ShcN is a type III secretion chaperone from the Pseudomonas syringae group of bacteria. Its site here was a largely helical surface, where a patch of nonpolar side chains is flanked by charged and polar ones.

Target sequence: MRPVEAKDRLYQWLRNRGIDAQEGQRHNVRTANGSECLLWLPEQDTSLFIFTQIERLTMPQDNVILILAMALNLEPARTGGAALGYNPDSRELLLRSVHSMADLDETGLDHLMTRISTLAVSLQRYLEDYRRQEQAGKTAQKEPRFLPAVHLTPRTFMT

Starting binder, a 63-residue miniprotein with three helices: YEGMTYRELFREQGRLADILKEDPDNEEAREQLLDAAREFFRQAGLSDEDDVRKFANLMIMMQ

Predicted structure:
Amino acid sequence: MRPVEAKDRLYQWLRNRGIDAQEGQRHNVRTANGSECLLWLPEQDTSLFIFTQIERLTMPQDNVILILAMALNLEPARTGGAALGYNPDSRELLLRSVHSMADLDETGLDHLMTRISTLAVSLQRYLEDYRRQEQAGKTAQKEPRFLPAVHLTPRTFMT
Amino acid sequence: YEGMTYRELFREQGRLADILKEDPDNEEAREQLLDAAREFFRQAGLSDEDDVRKFANLMIMMQ
């Protein structure tokens, strides 16, 4: 696949979904579940990069979230081949994935965006629940053992 | 936990976290999860016990 063919395929997908195609290499796309994704197709490339913000972190209190993110990156099957990254300038934990445009038709792009946004929402929910438990533990000054208030299936990270 | 790789320790914590999600009162599994997390942190050069506890809780939430 030539870089111009990759660009044309992405722009056609954007137009067909009524998404305002921005001039250049980067496009902001809001998914049906409300996730905002940055799509990046570098010049002279056929690899599509997708970035989704998971959460803004507070350091050093959130050190353990970075440790978890690094460990999850060693198990890419749990994140569907995506990786977690941290931008210290913006303090953003990001989910990044990379895909060949040669392997993506219009339906494939739709499924990809659904999968990525579903994973991003799941990660956001887990971190929100974690923060609620940590805040409750600090208020009570108790060490949390496990709070069984959330019954999520393990399938959120398993494929 | 001596002799386990970093990836094996991560997977073992996941297994124990699954047990604790289904059986939160399992004291044996909780002790094993904390021991595995402690060794996991030690292999990364980390020893803060509060962070070990927080990480164990994260593992349970992520299951």
């Amino acid at each position: 696949m030539r870089p111009v063919e990759a660009k044309d395929r992405l722009y056609q997908w954007l137009r067909n979904r009524g998404i305002d195609a921005q001039e250049g290499q980067r496009h902001n796309v809001r998914t049906a579940n409300g996730s905002e994704c940055l799509l990046w197709l570098p010049e002279q490339d056929t690899s599509l990069f997708i970035f989704t913000q998971i959460e803004r972190l507070t350091m050093p209190q959130d050190n353990v979230i970075l440790i978890l993110a690094m460990a999850l990156n060693l198990e890419p099957a749990r994140t569907g081949g995506a990786a977690l990254g941290y931008n210290p300038d913006s303090r953003e934990l990001l989910l990044r994935s990379v895909h060949s445009m040669a392997d993506l038709d219009e339906t494939g792009l739709d499924h990809l965006m659904t999968r990525i946004s579903t994973l991003a929402v799941s990660l956001q929910r887990y971190l929100e629940d974690y923060r609620r438990q940590e805040q409750a533990g600090k208020t009570a000054q108790k060490e949390p053992r496990f709070l069984p208030a959330v019954h999520l299936t393990p399938r959120t990270f398993m494929t | 936990y001596e002799g386990m790789t970093y990836r094996e320790l991560f997977r073992e914590q996941g297994r124990l976290a699954d047990i604790l999600k289904e059986d939160p009162d399992n004291e044996e599994a909780r002790e094993q999860l904390l021991d595995a997390a402690r060794e996991f942190f030690r292999q990364a050069g980390l020893s803060d016990e509060d962070d070990v506890r927080k990480f164990a809780n994260l593992m349970i939430m992520m299951q």

All structures and binding changes below came from a computational model judging predicted interfaces, and none was measured. Each step made two swaps in the binder and was compared with the reference, the best design up to then.

Step 1 combined F10I and Q63G. Binder F10, in helix 1, lay against target L68, A71, L72 and E75, while the terminal Q63 grazed target R78 and Y126. The pair was predicted to impair binding. The model could not place the variant reliably, perhaps because isoleucine cannot cover the patch as a flat ring does.

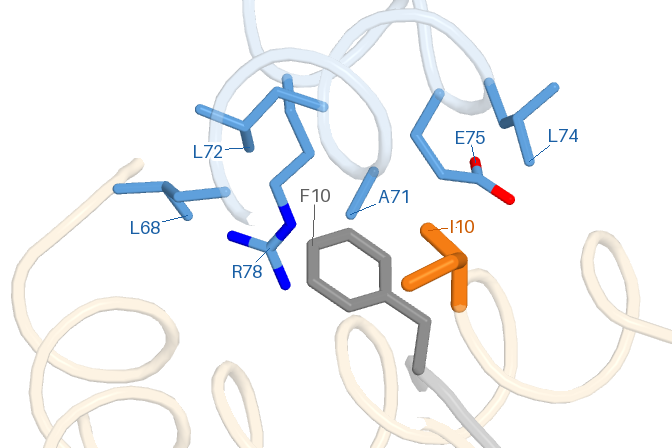
F10I near target L68, A71, L72 and E75, with the old side chain in gray, the new one in orange and target residues in blue. These views use one predicted model apiece and draw its polar contacts as dashes; the description keeps to bonds found in a majority of the models.

Step 2 made R53K and N57K in helix 3. R53 formed a salt bridge with target E134, which N57 only brushed. The prediction was essentially unchanged. K53 held no steady contact, but K57 bridged to E134 and leaned on target Y130, so one salt bridge may simply have replaced another.

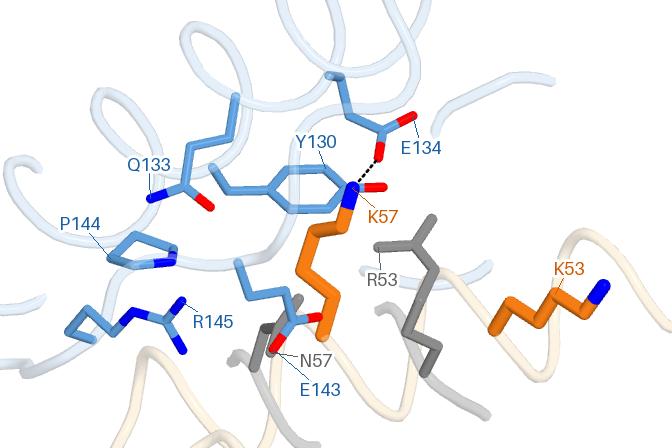
R53K and N57K beside target Y130, Q133 and E134.

Step 3 paired N57R, again at the edge of target E134, with M61I, where the methionine rested on target D129 and Q133. This was predicted to boost binding greatly, and the variant became the reference. R57 met Q133 and formed a salt bridge with E134, while I61 kept methionine's partners and added target Y126 and Y130. Elsewhere, binder Y6 picked up target L74, as D51 left target V64 and L58 left target I65. Charge pairing and a compact, branched side chain against the tyrosines could both have helped.

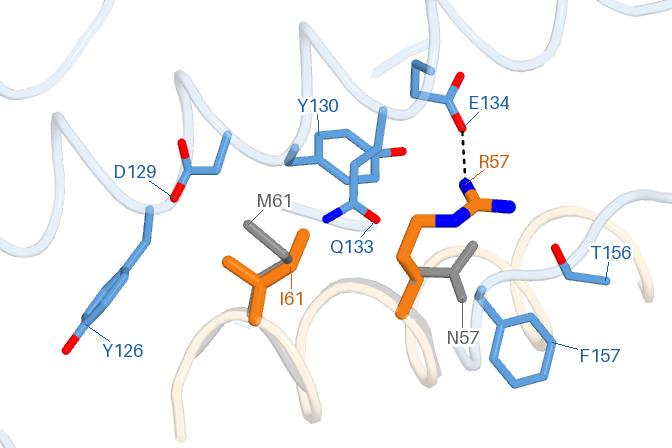
N57R and M61I with target Y126, D129, Y130, Q133 and E134.

In step 4, L33F and L34K changed helix 2 leucines that had no steady hold on the target. The variant came out far behind in the prediction, with no dependable placement. Contacts do not explain this, though the added bulk or charge may have disturbed the binder's own fold.

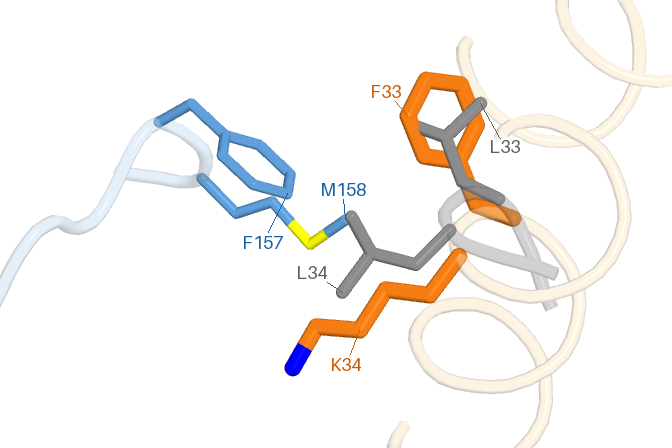
L33F and L34K overlaid on the reference pose, near target F157 and M158.

Step 5 tried F10Y and F55L. F10 covered the target patch around A71, and F55, in helix 3, sat on target V64, I67 and L68. Together they were computed to be strongly unfavorable, and the binding mode became uncertain. A hydroxyl may suit that greasy surface poorly, and leucine offers less area than phenylalanine.

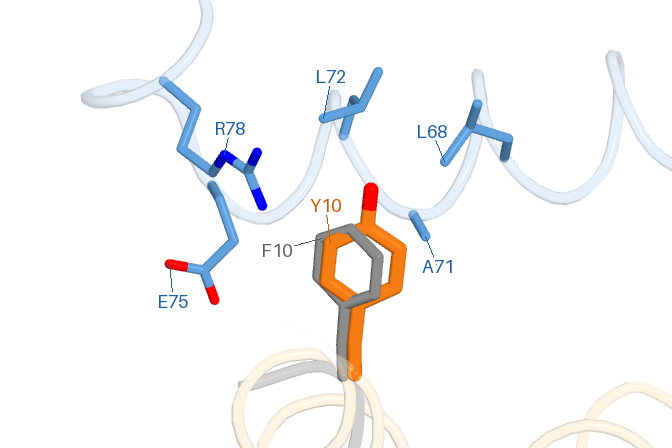
F10Y overlaid on the reference pose, among target L68, A71, L72 and E75.

Step 6 brought A37T and F40I to helix 2. A37 had no lasting target contact, whereas F40 pressed on target A71. Predicted binding was sharply diminished, and no convincing complex emerged. Both new residues branch close to the backbone, which can strain a helix, and isoleucine may not reach the small alanine.

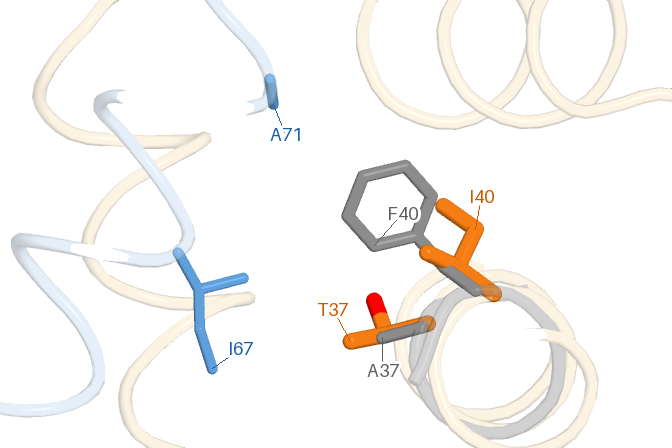
A37T and F40I with target I67 and A71.

Step 7 joined F10Y, on the nonpolar patch, to R30L, at a helix 2 position with no steady target partner. The design fell far behind in the prediction. The binder shifted: Y10 kept target A71 and hydrogen-bonded to E75, but lost L68 and L72. Binder R7 and R11 also lost their salt bridges to E75. New contacts from L30 to target F146 and from the M62 backbone to target R78 apparently did not compensate. The hydroxyl may have drawn the ring away from the leucines.

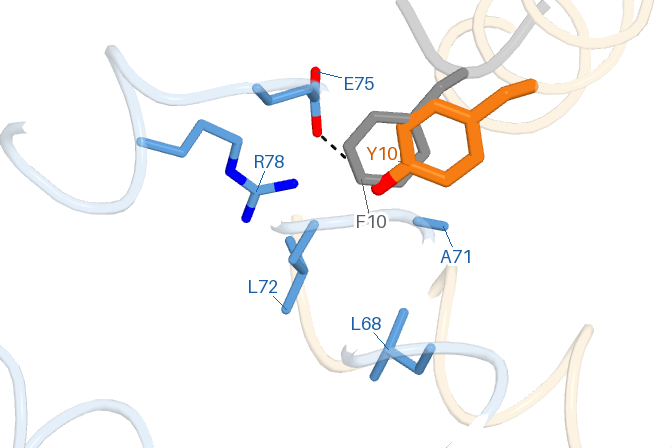
F10Y beside target L68, A71, L72, E75 and R78.

R7I and K54I made up step 8. R7, in helix 1, lay on target L74, hydrogen-bonded to its backbone and paired with E75. K54, in helix 3, stretched along target V64, Y130 and E134. The swaps were predicted to impair binding severely, leaving no trustworthy arrangement. Isoleucine lacks the reach and positive charge that probably suit these glutamate-lined edges.

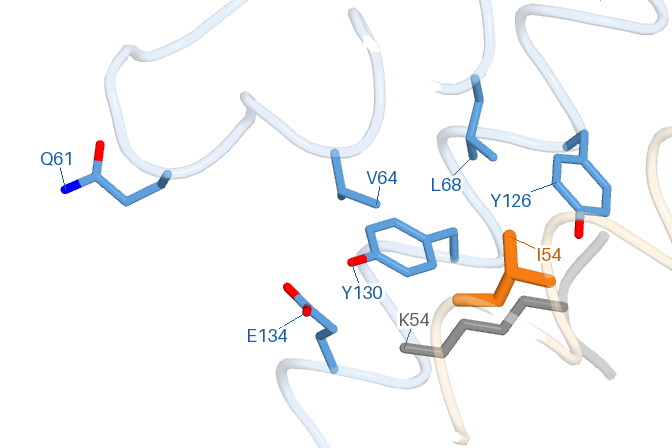
K54I near target V64, Y130 and E134.

Step 9 introduced F10W, at the ring touching target L68 and L72, and A56S, at a helix 3 position without steady target contact. This was computed to be highly unfavorable, and the model found no clear fit. Tryptophan may be too large for the spot, although serine could also have weakened the helix.

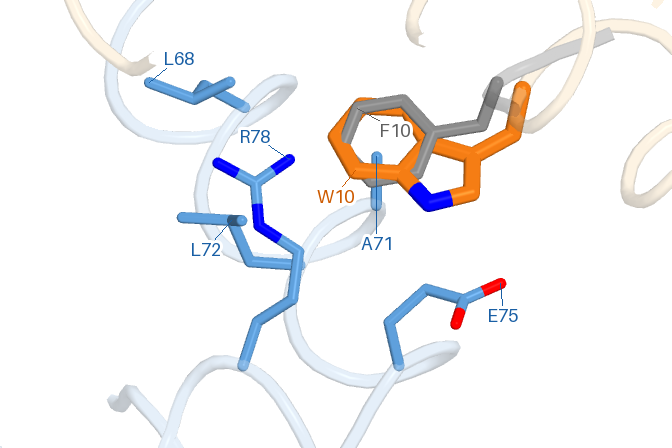
F10W with target L68, A71, L72 and E75.

Step 10 combined R30M and M62E. R30 had no stable partner on the target, while M62, at the end of helix 3, nestled against target L68, L72 and Y126. The variant came out well behind in the prediction and could not be positioned with confidence. Burying a negative charge against those side chains would plausibly be costly.

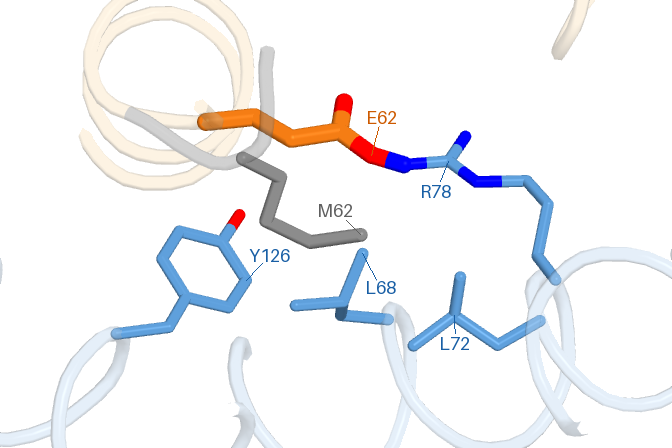
M62E among target L68, L72, R78 and Y126.

Step 11 made M59R and I61M in helix 3. M59 skimmed target L68, and I61 spanned target Y126, D129, Y130 and Q133. The pair was predicted to diminish binding greatly, with no reliable complex. Restoring methionine may have given up the tyrosine packing, but a charge next to L68 is another suspect.

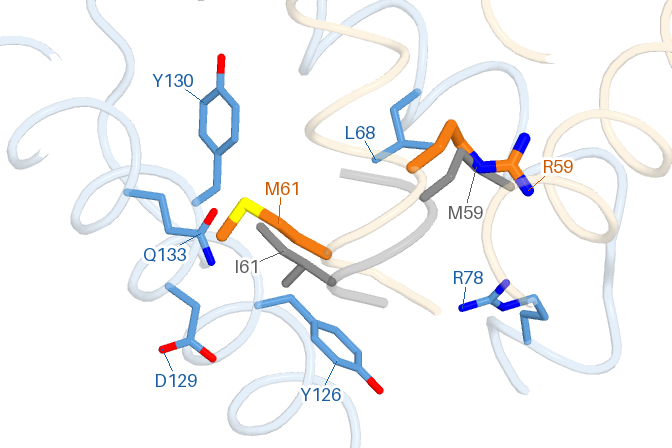
M59R and I61M with target L68, Y126, D129, Y130 and Q133.

In step 12 came L46Y and L58I. L46, in the loop before helix 3, touched target I67, and L58 sat among target V64, L68 and Y130. The computed effect was very unfavorable, and the binder's position was unresolved. Tyrosine might crowd the loop, while isoleucine moves the branch point and could spoil a snug fit.

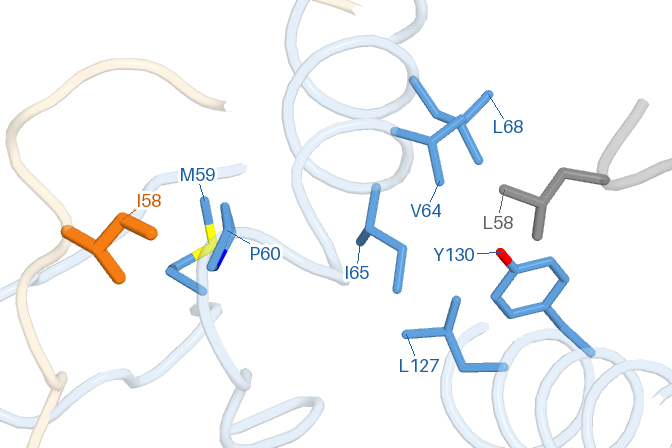
L58I overlaid on the reference pose, near target V64, L68 and Y130.

Step 13 swapped R11N and L20E in helix 1. R11 lay along target E75 in a salt bridge, and L20 made no steady target contact. The design came out behind in the prediction. N11 still hydrogen-bonded to E75, and E20 found no partner. Binder R7 stopped packing against target L74, and D51 replaced F55 on target V64. A short neutral amide is probably a weaker match for glutamate than arginine is.

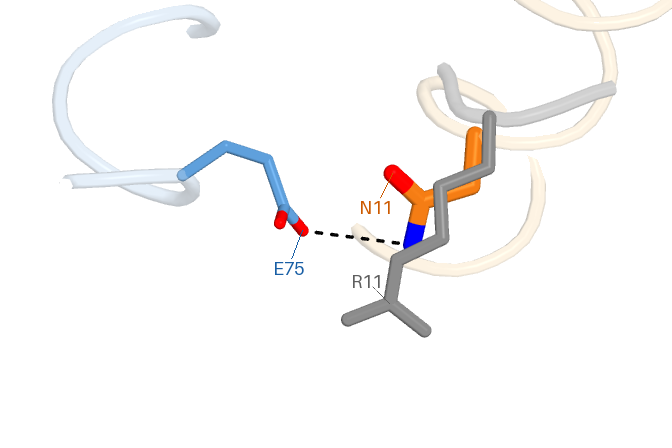
R11N next to target E75.

Step 14 tried R7G and K54F, replacing the arginine that held target L74 and E75 and the lysine along target V64, Y130 and E134. Binding was predicted to be heavily impaired, and no placement was credible. As in step 8, both positive charges were gone, and glycine may also have loosened helix 1.

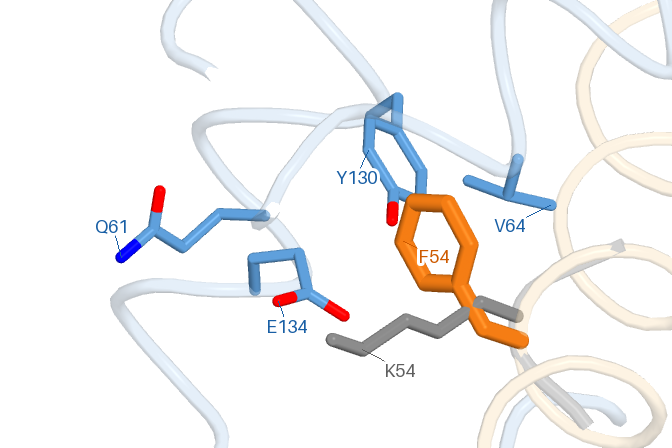
K54F overlaid on the reference pose, beside target V64, Y130 and E134.

Step 15 paired R30Y, at the arginine with no steady target contact, with L46I, at the leucine on target I67. The result was computed to be strongly unfavorable, without a well-defined complex. Contacts say little about why. The loop may need leucine's exact shape, or R30 may support the binder's fold.

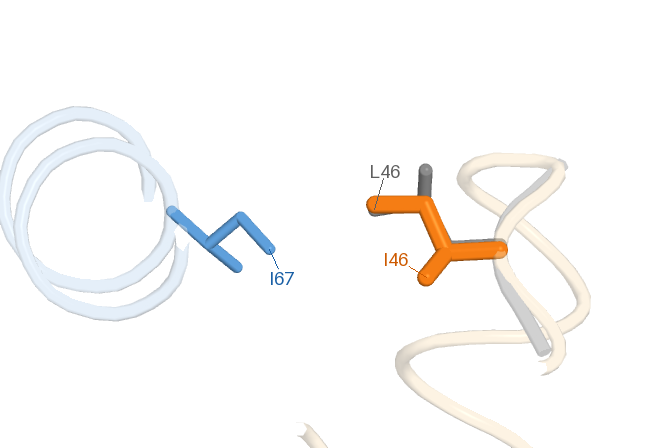
L46I overlaid on the reference pose, by target I67.

Step 16 made D18A and R57K. D18, in helix 1, had no steady target partner, while R57 touched target Q133 and paired with E134. The swaps were predicted to improve binding, and both were carried into a new reference. The binder moved, and K57 kept those contacts while adding target Y130. A18 still had none. Lysine's slimmer chain may fit better against the tyrosine, and alanine may steady the helix. K57 had brought no net gain in step 2, but its companions differed there.

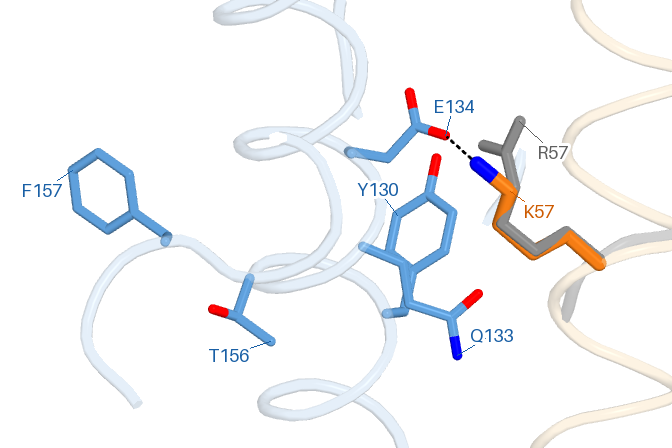
R57K with target Y130, Q133 and E134.

Step 17 combined L46H, on target I67, with L58Y, between target V64, L68 and Y130. The variant landed far behind in the prediction and had no dependable binding mode. As in step 12, both leucines were replaced, this time by polar rings that probably fit their nonpolar surroundings poorly.

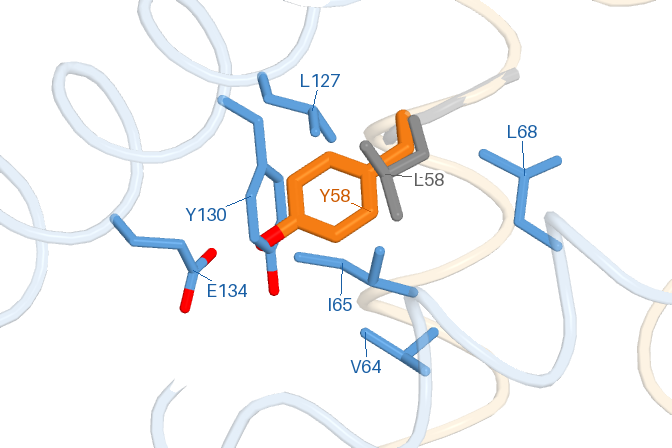
L58Y overlaid on the reference pose, among target V64, L68 and Y130.

The best design overall came from step 16. It differed from the start by D18A, N57K and M61I, had a confidently modelled interface, and was predicted to bind far better.

Final binder: YEGMTYRELFREQGRLAAILKEDPDNEEAREQLLDAAREFFRQAGLSDEDDVRKFAKLMIIMQ

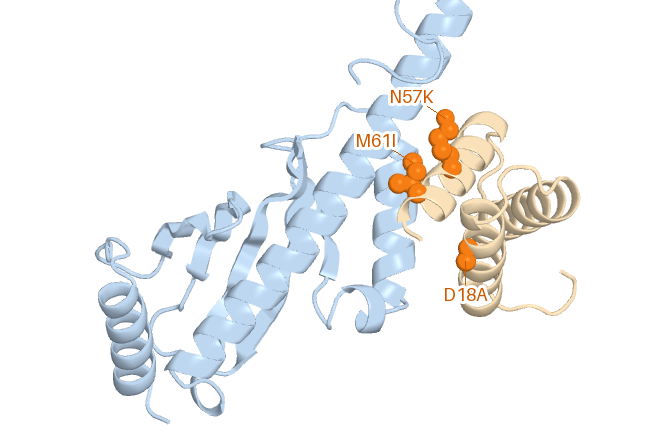
The final complex, with the target in pale blue, the binder in pale orange and the side chains changed from the start as orange spheres.

Because swaps always came in pairs, the lessons about single positions are inferences. The predictions favor a closely fitted nonpolar center over target V64, I67, L68, A71 and L72: binder phenylalanines at 10, 40, 41 and 55, leucines at 46 and 58, and methionine at 62. They also favor isoleucine at 61 against target Y126 and Y130. At the edges they favor long, positive side chains, with binder R7 and R11 facing target E75, and K54 and K57 facing target E134.

The changes to avoid, on these predictions, are resizing or reshaping the central side chains, putting polar groups among them, and removing the positive charges that face those glutamates. Even binder positions with no steady target contact, such as L33 and L34, should not be assumed free to change.